# Shaping a Minibinder Against a STAS/SEC14 Domain Protein

The target is a STAS/SEC14 domain-containing protein from Rhodospirillales, possibly one domain of a longer chain. Its binding site spans several helices and neighboring loops, mixing nonpolar side chains with acidic and basic ones.

Target sequence: MPFTVHNEAEGLWVTLTGFAVPYEFQEVALATATHPDRARHRYHLLDFTDIDHDALFALTEAIGVSHAAKSREIFGDRENPKFTGLISPHEKMQTVFQVFIDSDPRPPGHVIQRFTTVKQARTWIRERLAGDGSENAG

The binder is a 67-residue, three-helix protein that starts as: SIYDIILEIMRRLREIIKALIRLARRNPENSEEIFRLIDILNRIIDRIWDGFDFDEYIEEVERRRRR

Predicted structure:
């Protein structure tokens, strides 16, 4: 498989280490949507740090729009984690992430953010979970 | 199940697309035609996904876990 799902106490960390094509993003969405422990998951970290250079060659901004629409179909009305981190050091991936974020109408209270490193994403998650657990007023 | 068969077909189409991308990189003078083929395969994938009942598939996966 071109990706590995790492189950954590409160979330999923998904590492893509192979070739990524538009279909593969939807496979990741299916794997997270069908995960047996999804009810306890508060976050997904989707980590593209080590993807194949060939995948970067094939990427276009249109992929972000197309995947946003398909991701909505896959998740539907199902409960999603509140926090999703998209991780990549690659500028082309960051552009695709932003188009995806701009195109994906998450329900209120759900947040998608993009990062260049896993460390930044984990800091963000820790801050979010601390705030989410305290139930911020207003 | 029928969903497993469809997903296997999709996996094979993904591998063909990967091979075509590598071919396009090795053959820049033919890359436009190769990317037209990739575009066709992506449209086929989109059509297959349009007919895929995600709710039913996810329910089937959950049923399998209860066995």
């Amino acid at each position: 498989m071109p990706f590995t799902v790492h189950n954590e106490a409160e979330g999923l960390w998904v590492t893509l280490t192979g070739f990524a094509v538009p279909y593969e993003f939807q496979e990741v969405a299916l794997a997270t949507a069908t995960h047996p422990d999804r009810a306890r998951h508060r976050y997904h970290l989707l980590d593209f740090t080590d993807i194949d250079h060939d995948a970067l060659f094939a990427l276009t901004e249109a992929i972000g729009v197309s995947h946003a629409a398909k991701s909505r179909e896959i998740f539907g009305d199902r409960e999603n984690p509140k926090f999703t981190g998209l991780i990549s050091p690659h500028e082309k991936m960051q552009t695709v992430f932003q188009v995806f974020i701009d195109s994906d109408p998450r329900p209120p209270g759900h947040v998608i953010q993009r990062f260049t490193t896993v460390k930044q994403a984990r800091t963000w998650i820790r801050e979010r979970l601390a705030g989410d657990g305290s139930e911020n007023a207003g | 199940s029928i969903y497993d068969i469809i997903l296997e077909i999709m996996r094979r189409l993904r591998e063909i697309i990967k091979a075509l991308i590598r071919l396009a990189r090795r053959n820049p003078e033919n890359s436009e035609e190769i990317f037209r083929l990739i575009d066709i395969l992506n449209r086929i994938i989109d059509r297959i996904w349009d007919g895929f009942d995600f709710d039913e598939y996810i329910e089937e996966v959950e049923r399998r876990r209860r066995r």

Every structure and effect on binding here comes from a computer model's assessment of the interface, and none is measured. Each mutant is compared with the parent sequence, meaning the best design so far. Residues belong to the binder unless marked as the target's.

## The nonpolar middle and the helix 3 edge

What happens with I45M/Y57E? The mutant scores far below the parent sequence. I45 on helix 2 rests against target Y23, and Y57 on helix 3 covers target L30. After the swaps, the binder cannot be placed reliably. Putting a carboxylate where a ring met a leucine is a plausible cost, but either swap could be responsible.

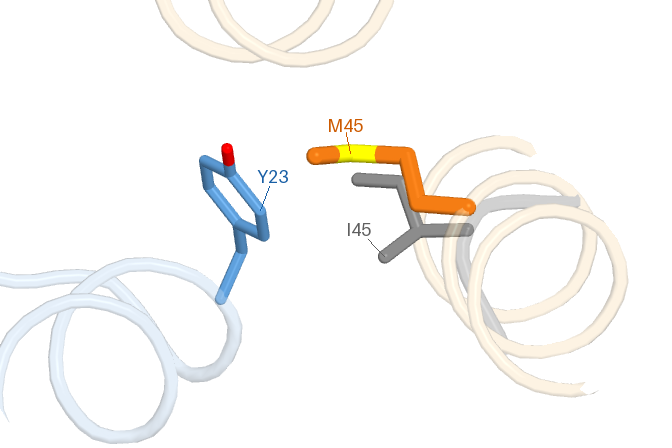
I45M near target Y23, laid onto the earlier design's pose, with the old side chain gray, the new one orange and the target blue. Dashes in these pictures mark polar contacts in a single prediction; the discussion ignores those that don't recur across predictions.

How does I58Q fare on helix 3? It ranks lower. I58 lies against target T34 and R78, whereas the glutamine mutant has no dependable docked position. This spot probably favors a branched hydrocarbon over a polar amide.

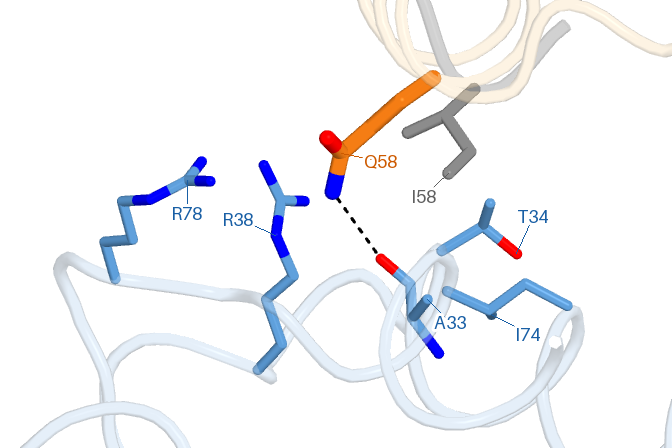
I58Q among target A33, T34, R38, I74 and R78.

And D55A, a turn away? This swap is predicted to be neutral, so D55 stays. Alanine gives up a salt bridge to target R78 and only grazes that residue, while R25 loses its bridge to target D54. Neither ion pair seems essential here, perhaps because water competes well for exposed charges.

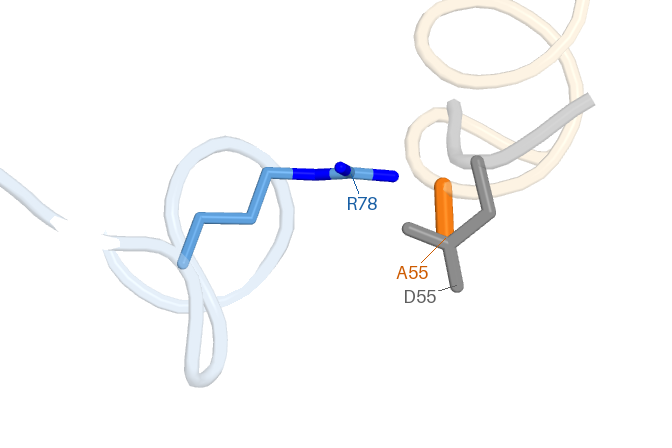
D55A beside target R78.

What does the acidic swap I58E do? It is predicted to be strongly deleterious, and the binding arrangement again becomes uncertain. Glutamate might be expected to pair with target R78, but both swaps at this position suggest that nonpolar packing matters more, with a charge costlier to bury than an amide.

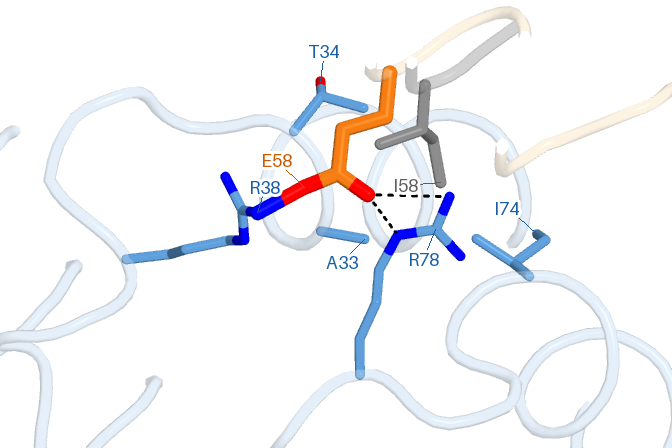
I58E among target A33, T34, R38, I74 and R78.

## The face of helix 1

What comes of I21Y? The mutant ranks higher and becomes the parent sequence. Isoleucine touched target F19, F57 and A58, and tyrosine keeps target F19 and A58. Its ring may fit well against the phenylalanine, though the contacts alone do not explain the gain.

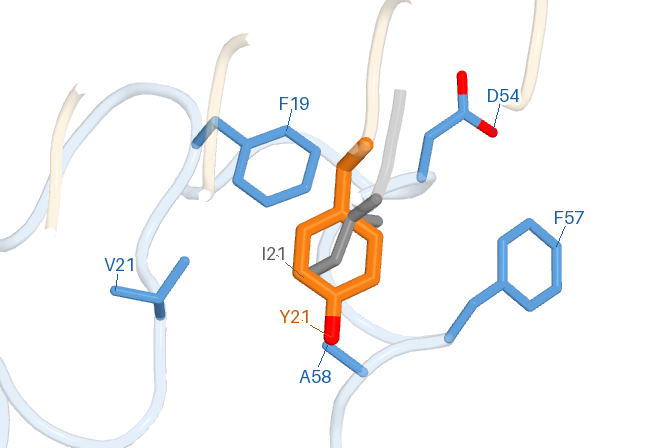
I21Y with target F19, V21, D54, F57 and A58.

How about shortening a side chain with R14A? This is predicted to be beneficial and is carried forward. Arginine leaned on target V21 and formed salt bridges with target E24 and E27, while alanine merely brushes target V21 and Y23. Fitting a long, flexible side chain here may cost more than those bridges repay.

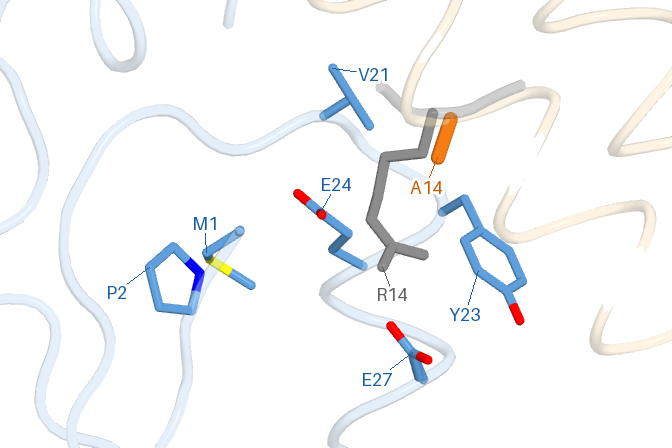
R14A facing target V21, Y23, E24 and E27.

## Both ends of helix 3

Where does G51L/F54P land? It scores above the parent sequence, and both swaps are kept. Position 51 makes no lasting target contact before or after. F54 lay against target L30 and I74; proline meets target E73 and I74, while F52 takes over at target L30 and I58 regains target T34. Proline often suits the start of a helix and may help seat this one, but its effect cannot be separated from that of L51.

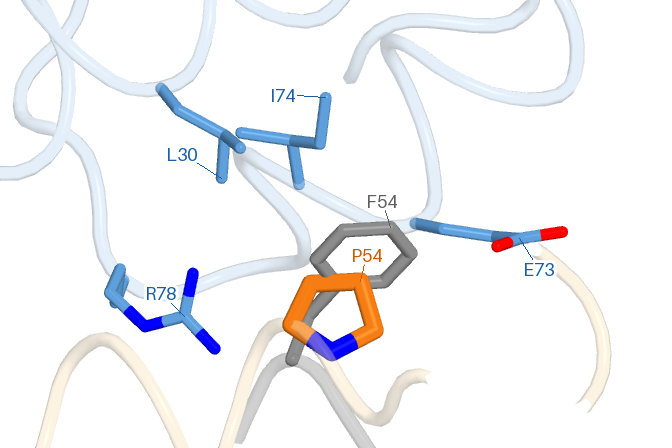
F54P with target L30, E73, I74 and R78.

What should we expect of I6L/L37K/R65Q? It ranks higher, giving a new parent sequence. Positions 6 and 37 stay clear of the target. Q65, like the arginine before it, hydrogen-bonds to the backbone of target T34 and rests on target P36, so that job needs no positive charge. E62 gains packing against target R38 as Y57 leaves target T34, but these small shifts single out no swap.

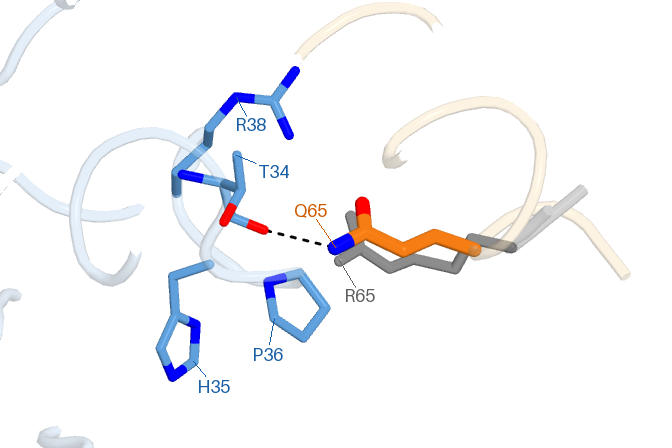
R65Q near target T34, H35, P36 and R38.

## Around target V21 and Y23

What follows from E15S/W49Y/D55E? The mutant ranks far lower. W49 reaches across target Y23, Q26, L30, K70 and I74 and hydrogen-bonds to target E73, whereas the smaller tyrosine retains only target Q26. S15 removes a like-charge approach to target E24, and E55 preserves the bridge to target R78. Losing the broad indole ring is therefore the likeliest cause, although it is not tested alone.

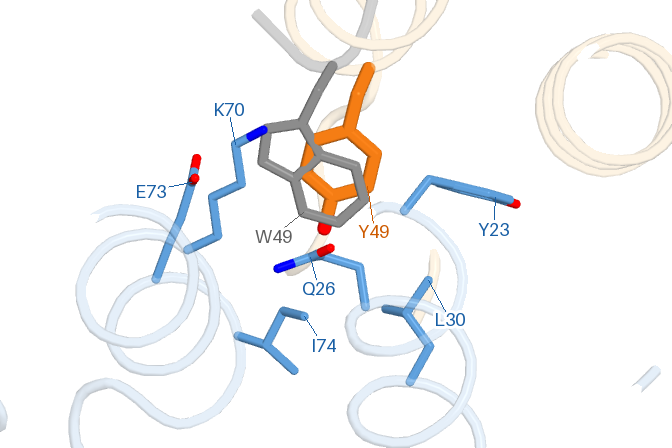
W49Y among target Y23, Q26, L30, K70, E73 and I74.

How does I17E compare? It scores level with the parent sequence and is not adopted. Glutamate touches target V21 just as isoleucine did, and K18 gains contact with target E24. Presumably the glutamate's methylene groups supply the packing while its charge stays in water.

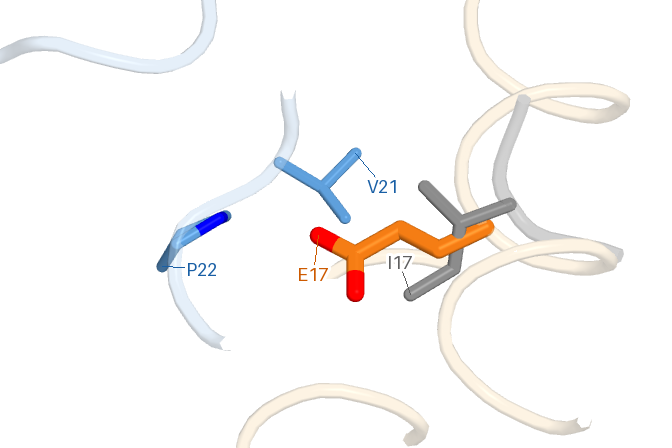
I17E beside target V21 and P22.

What about A14W/R25K/I45L? Together these swaps are predicted to be strongly deleterious. W14 keeps alanine's contact with target V21 and adds target E24, but K25 drops the salt bridge to target D54. Leucine loses isoleucine's contact with target Y23, and W49 leaves that ring too. Crowding at position 14 or poorer shape matching at 45 could each contribute.

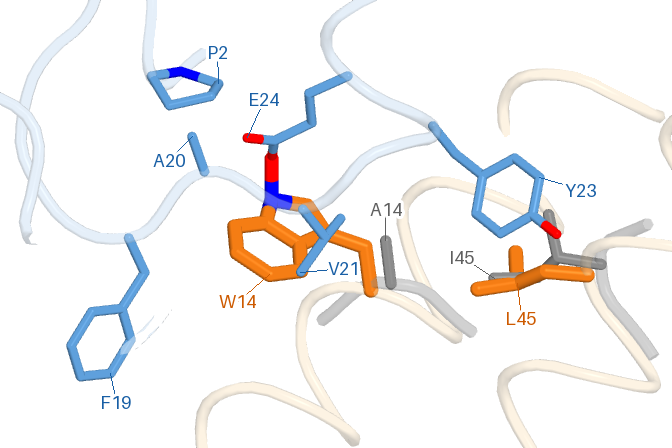
A14W/I45L with target F19, V21, Y23 and E24.

Where does A14I/N42W/W49L/Y57Q fall? It scores far below the parent sequence, with no trustworthy placement on the target. Beforehand, A14 touched target V21, N42 skimmed target P22, and both W49 and Y57 covered target L30. The mutant adds bulk at the first two positions and removes aromatic rings from the others, and either kind of change might spoil the fit.

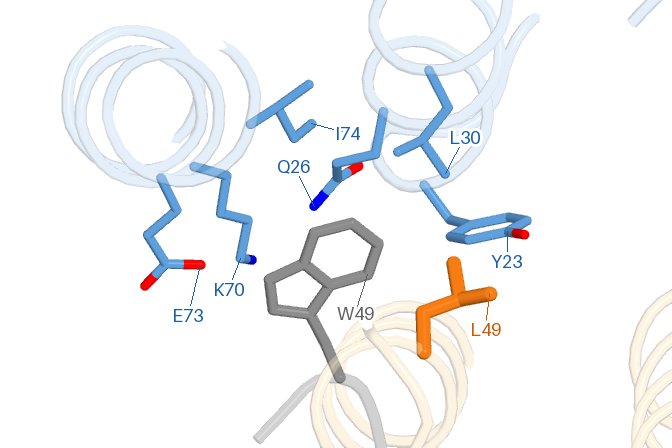
W49L laid onto the earlier design's pose, with target Y23, Q26, L30, K70, E73 and I74.

## Target F19 and the charged rim

What happens when an earlier swap returns in I17E/Y21V/I38V/E59D? The combination ranks higher and becomes the parent sequence. E17 still touches target V21, the binder's new V21 keeps target F19 but releases target A58, and position 38 remains out of contact. D59 forms a salt bridge with target R78, which E59 scarcely reached. Meanwhile R22 settles against target F19 and K18 hydrogen-bonds to its backbone. A smaller residue at 21 may let helix 1 sit differently, though the credit belongs to the set.

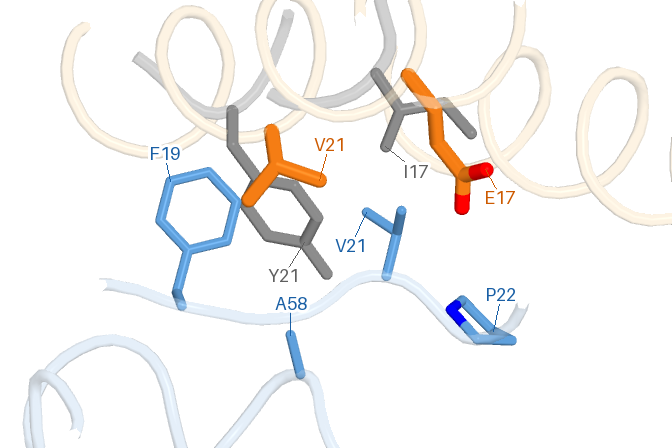
I17E/Y21V with target F19, V21, P22 and A58.

What is the effect of D46L on helix 2? It is predicted to be strongly deleterious. Aspartate formed a salt bridge with target K70; leucine instead lies against target H67 and K70, leaving D50 to pair with the lysine. D39 and N42 now meet target I63, while K18 loses its backbone bond to target F19. The acid may help hold the binder in register, a role the added packing apparently cannot fill.

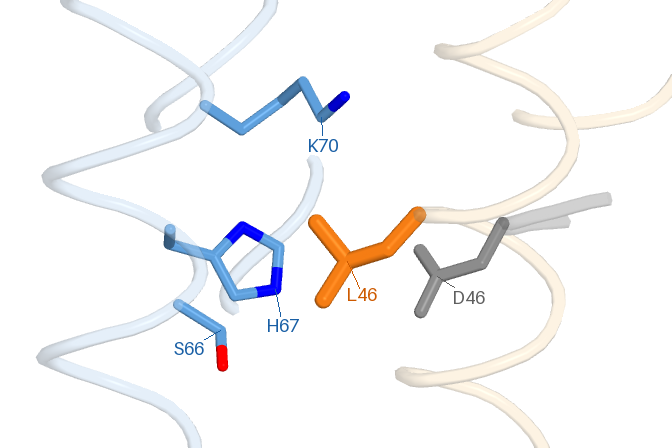
D46L near target S66, H67 and K70.

How does N30R/D59E/R67Q turn out? It is predicted to be neutral, leaving the parent sequence unchanged. Loop positions 30 and 67 have no steady partner on the target in either form. E59 loses the bridge to target R78, which suggests that this pairing is dispensable.

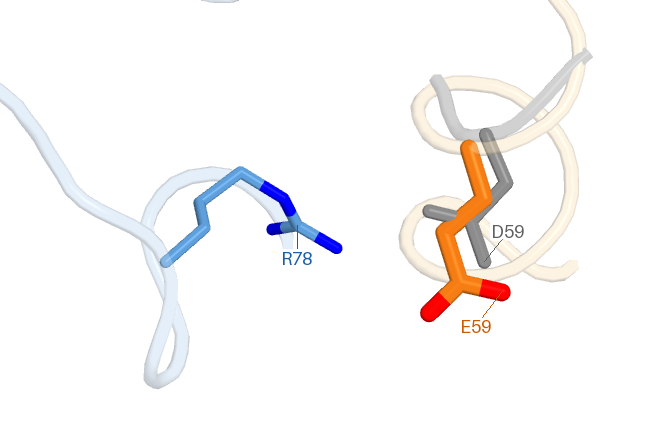
D59E beside target R78.

What do we get from K18L/R25Y/F35S/I58M? This mutant ranks far lower. L18 still touches target F19 and V21, but lacks lysine's backbone hydrogen bond and its bridge to target E24. Y25 abandons target D52, D54 and A55 for target F19. Position 35 stays marginal, and M58 loses target I74. The links from D46 to target K70 and from W49 to target E73 also vanish, so the damage may be spread widely.

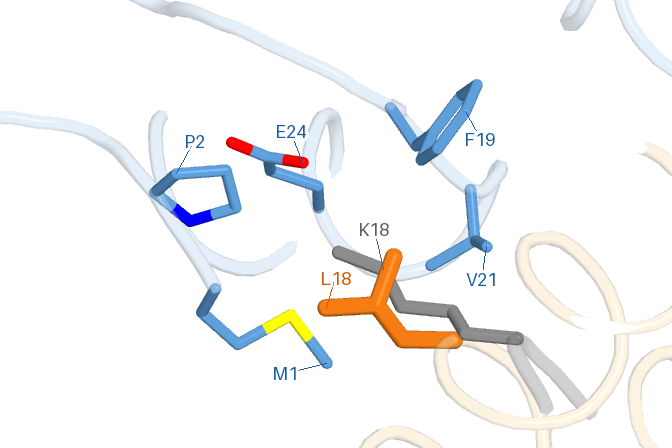
K18L with target M1, P2, F19, V21 and E24.

And E17D/F35K? It scores below the parent sequence. D17 keeps the contact with target V21, while K35 loses phenylalanine's faint touch on target F57. R22 also leaves target F19, and E15 approaches the like charge of target E24. Aspartate's weaker tendency to form helices may matter, but the contacts do not settle the cause.

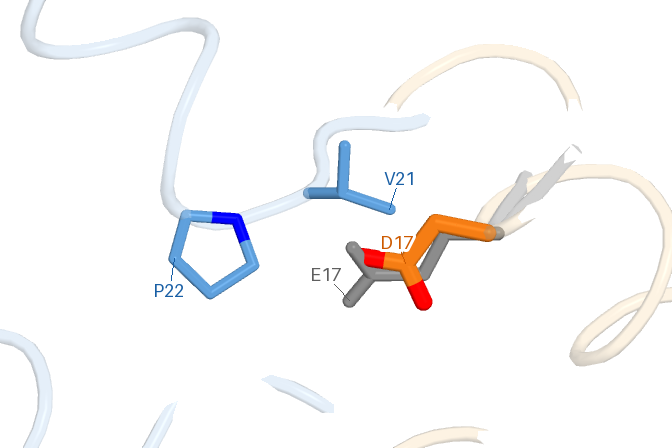
E17D beside target V21 and P22.

## The whole interface

The best design is the I17E/Y21V/I38V/E59D mutant, which also inherits R14A, G51L/F54P and I6L/L37K/R65Q. It ranks far higher than the starting design, and its interface is predicted with confidence.

Its sequence is: SIYDILLEIMRRLAEIEKALVRLARRNPENSEEIFRKVDILNRIIDRIWDLFDPDEYIDEVERRQRR

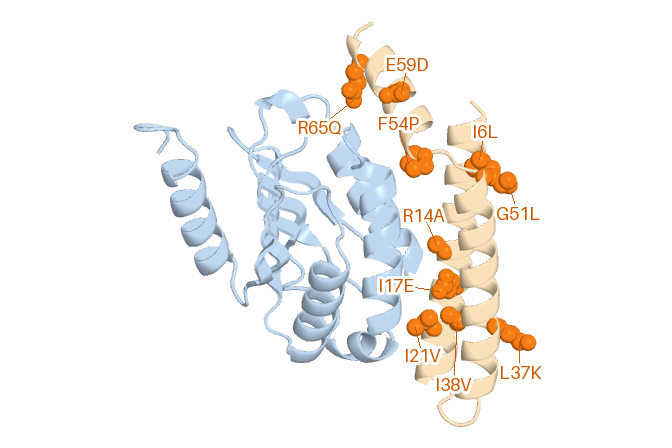
The final complex, with the target pale blue, the binder pale orange and side chains that differ from the start as orange spheres.

So what does this target want? At the center, the predictions favor tryptophan at 49, spanning the surface from target Y23 to I74, supported by isoleucine at 45 and aromatic rings at 52 and 57. On helix 3 they favor nonpolar isoleucine at 58, and accommodate proline at 54 and a hydrogen-bonding side chain at 65.

Along helix 1, they favor a small residue at 14 and valine or tyrosine at 21 against target F19, while position 17 accepts isoleucine or glutamate. Among the charges, aspartate at 46, facing target K70, has the clearest support. Basic residues at 18 and 25 also appear useful, though that evidence, like the evidence for 45, 49 and 57, comes from combined swaps, and position 52 is never varied.

The predictions argue against glutamine or glutamate at 58 and leucine at 46, and more tentatively against bulk at 14 or a smaller side chain at 49. They also favor judging each salt bridge separately: those from 55 and 59 to target R78 seem optional, and position 14 ranks higher as an alanine that makes none.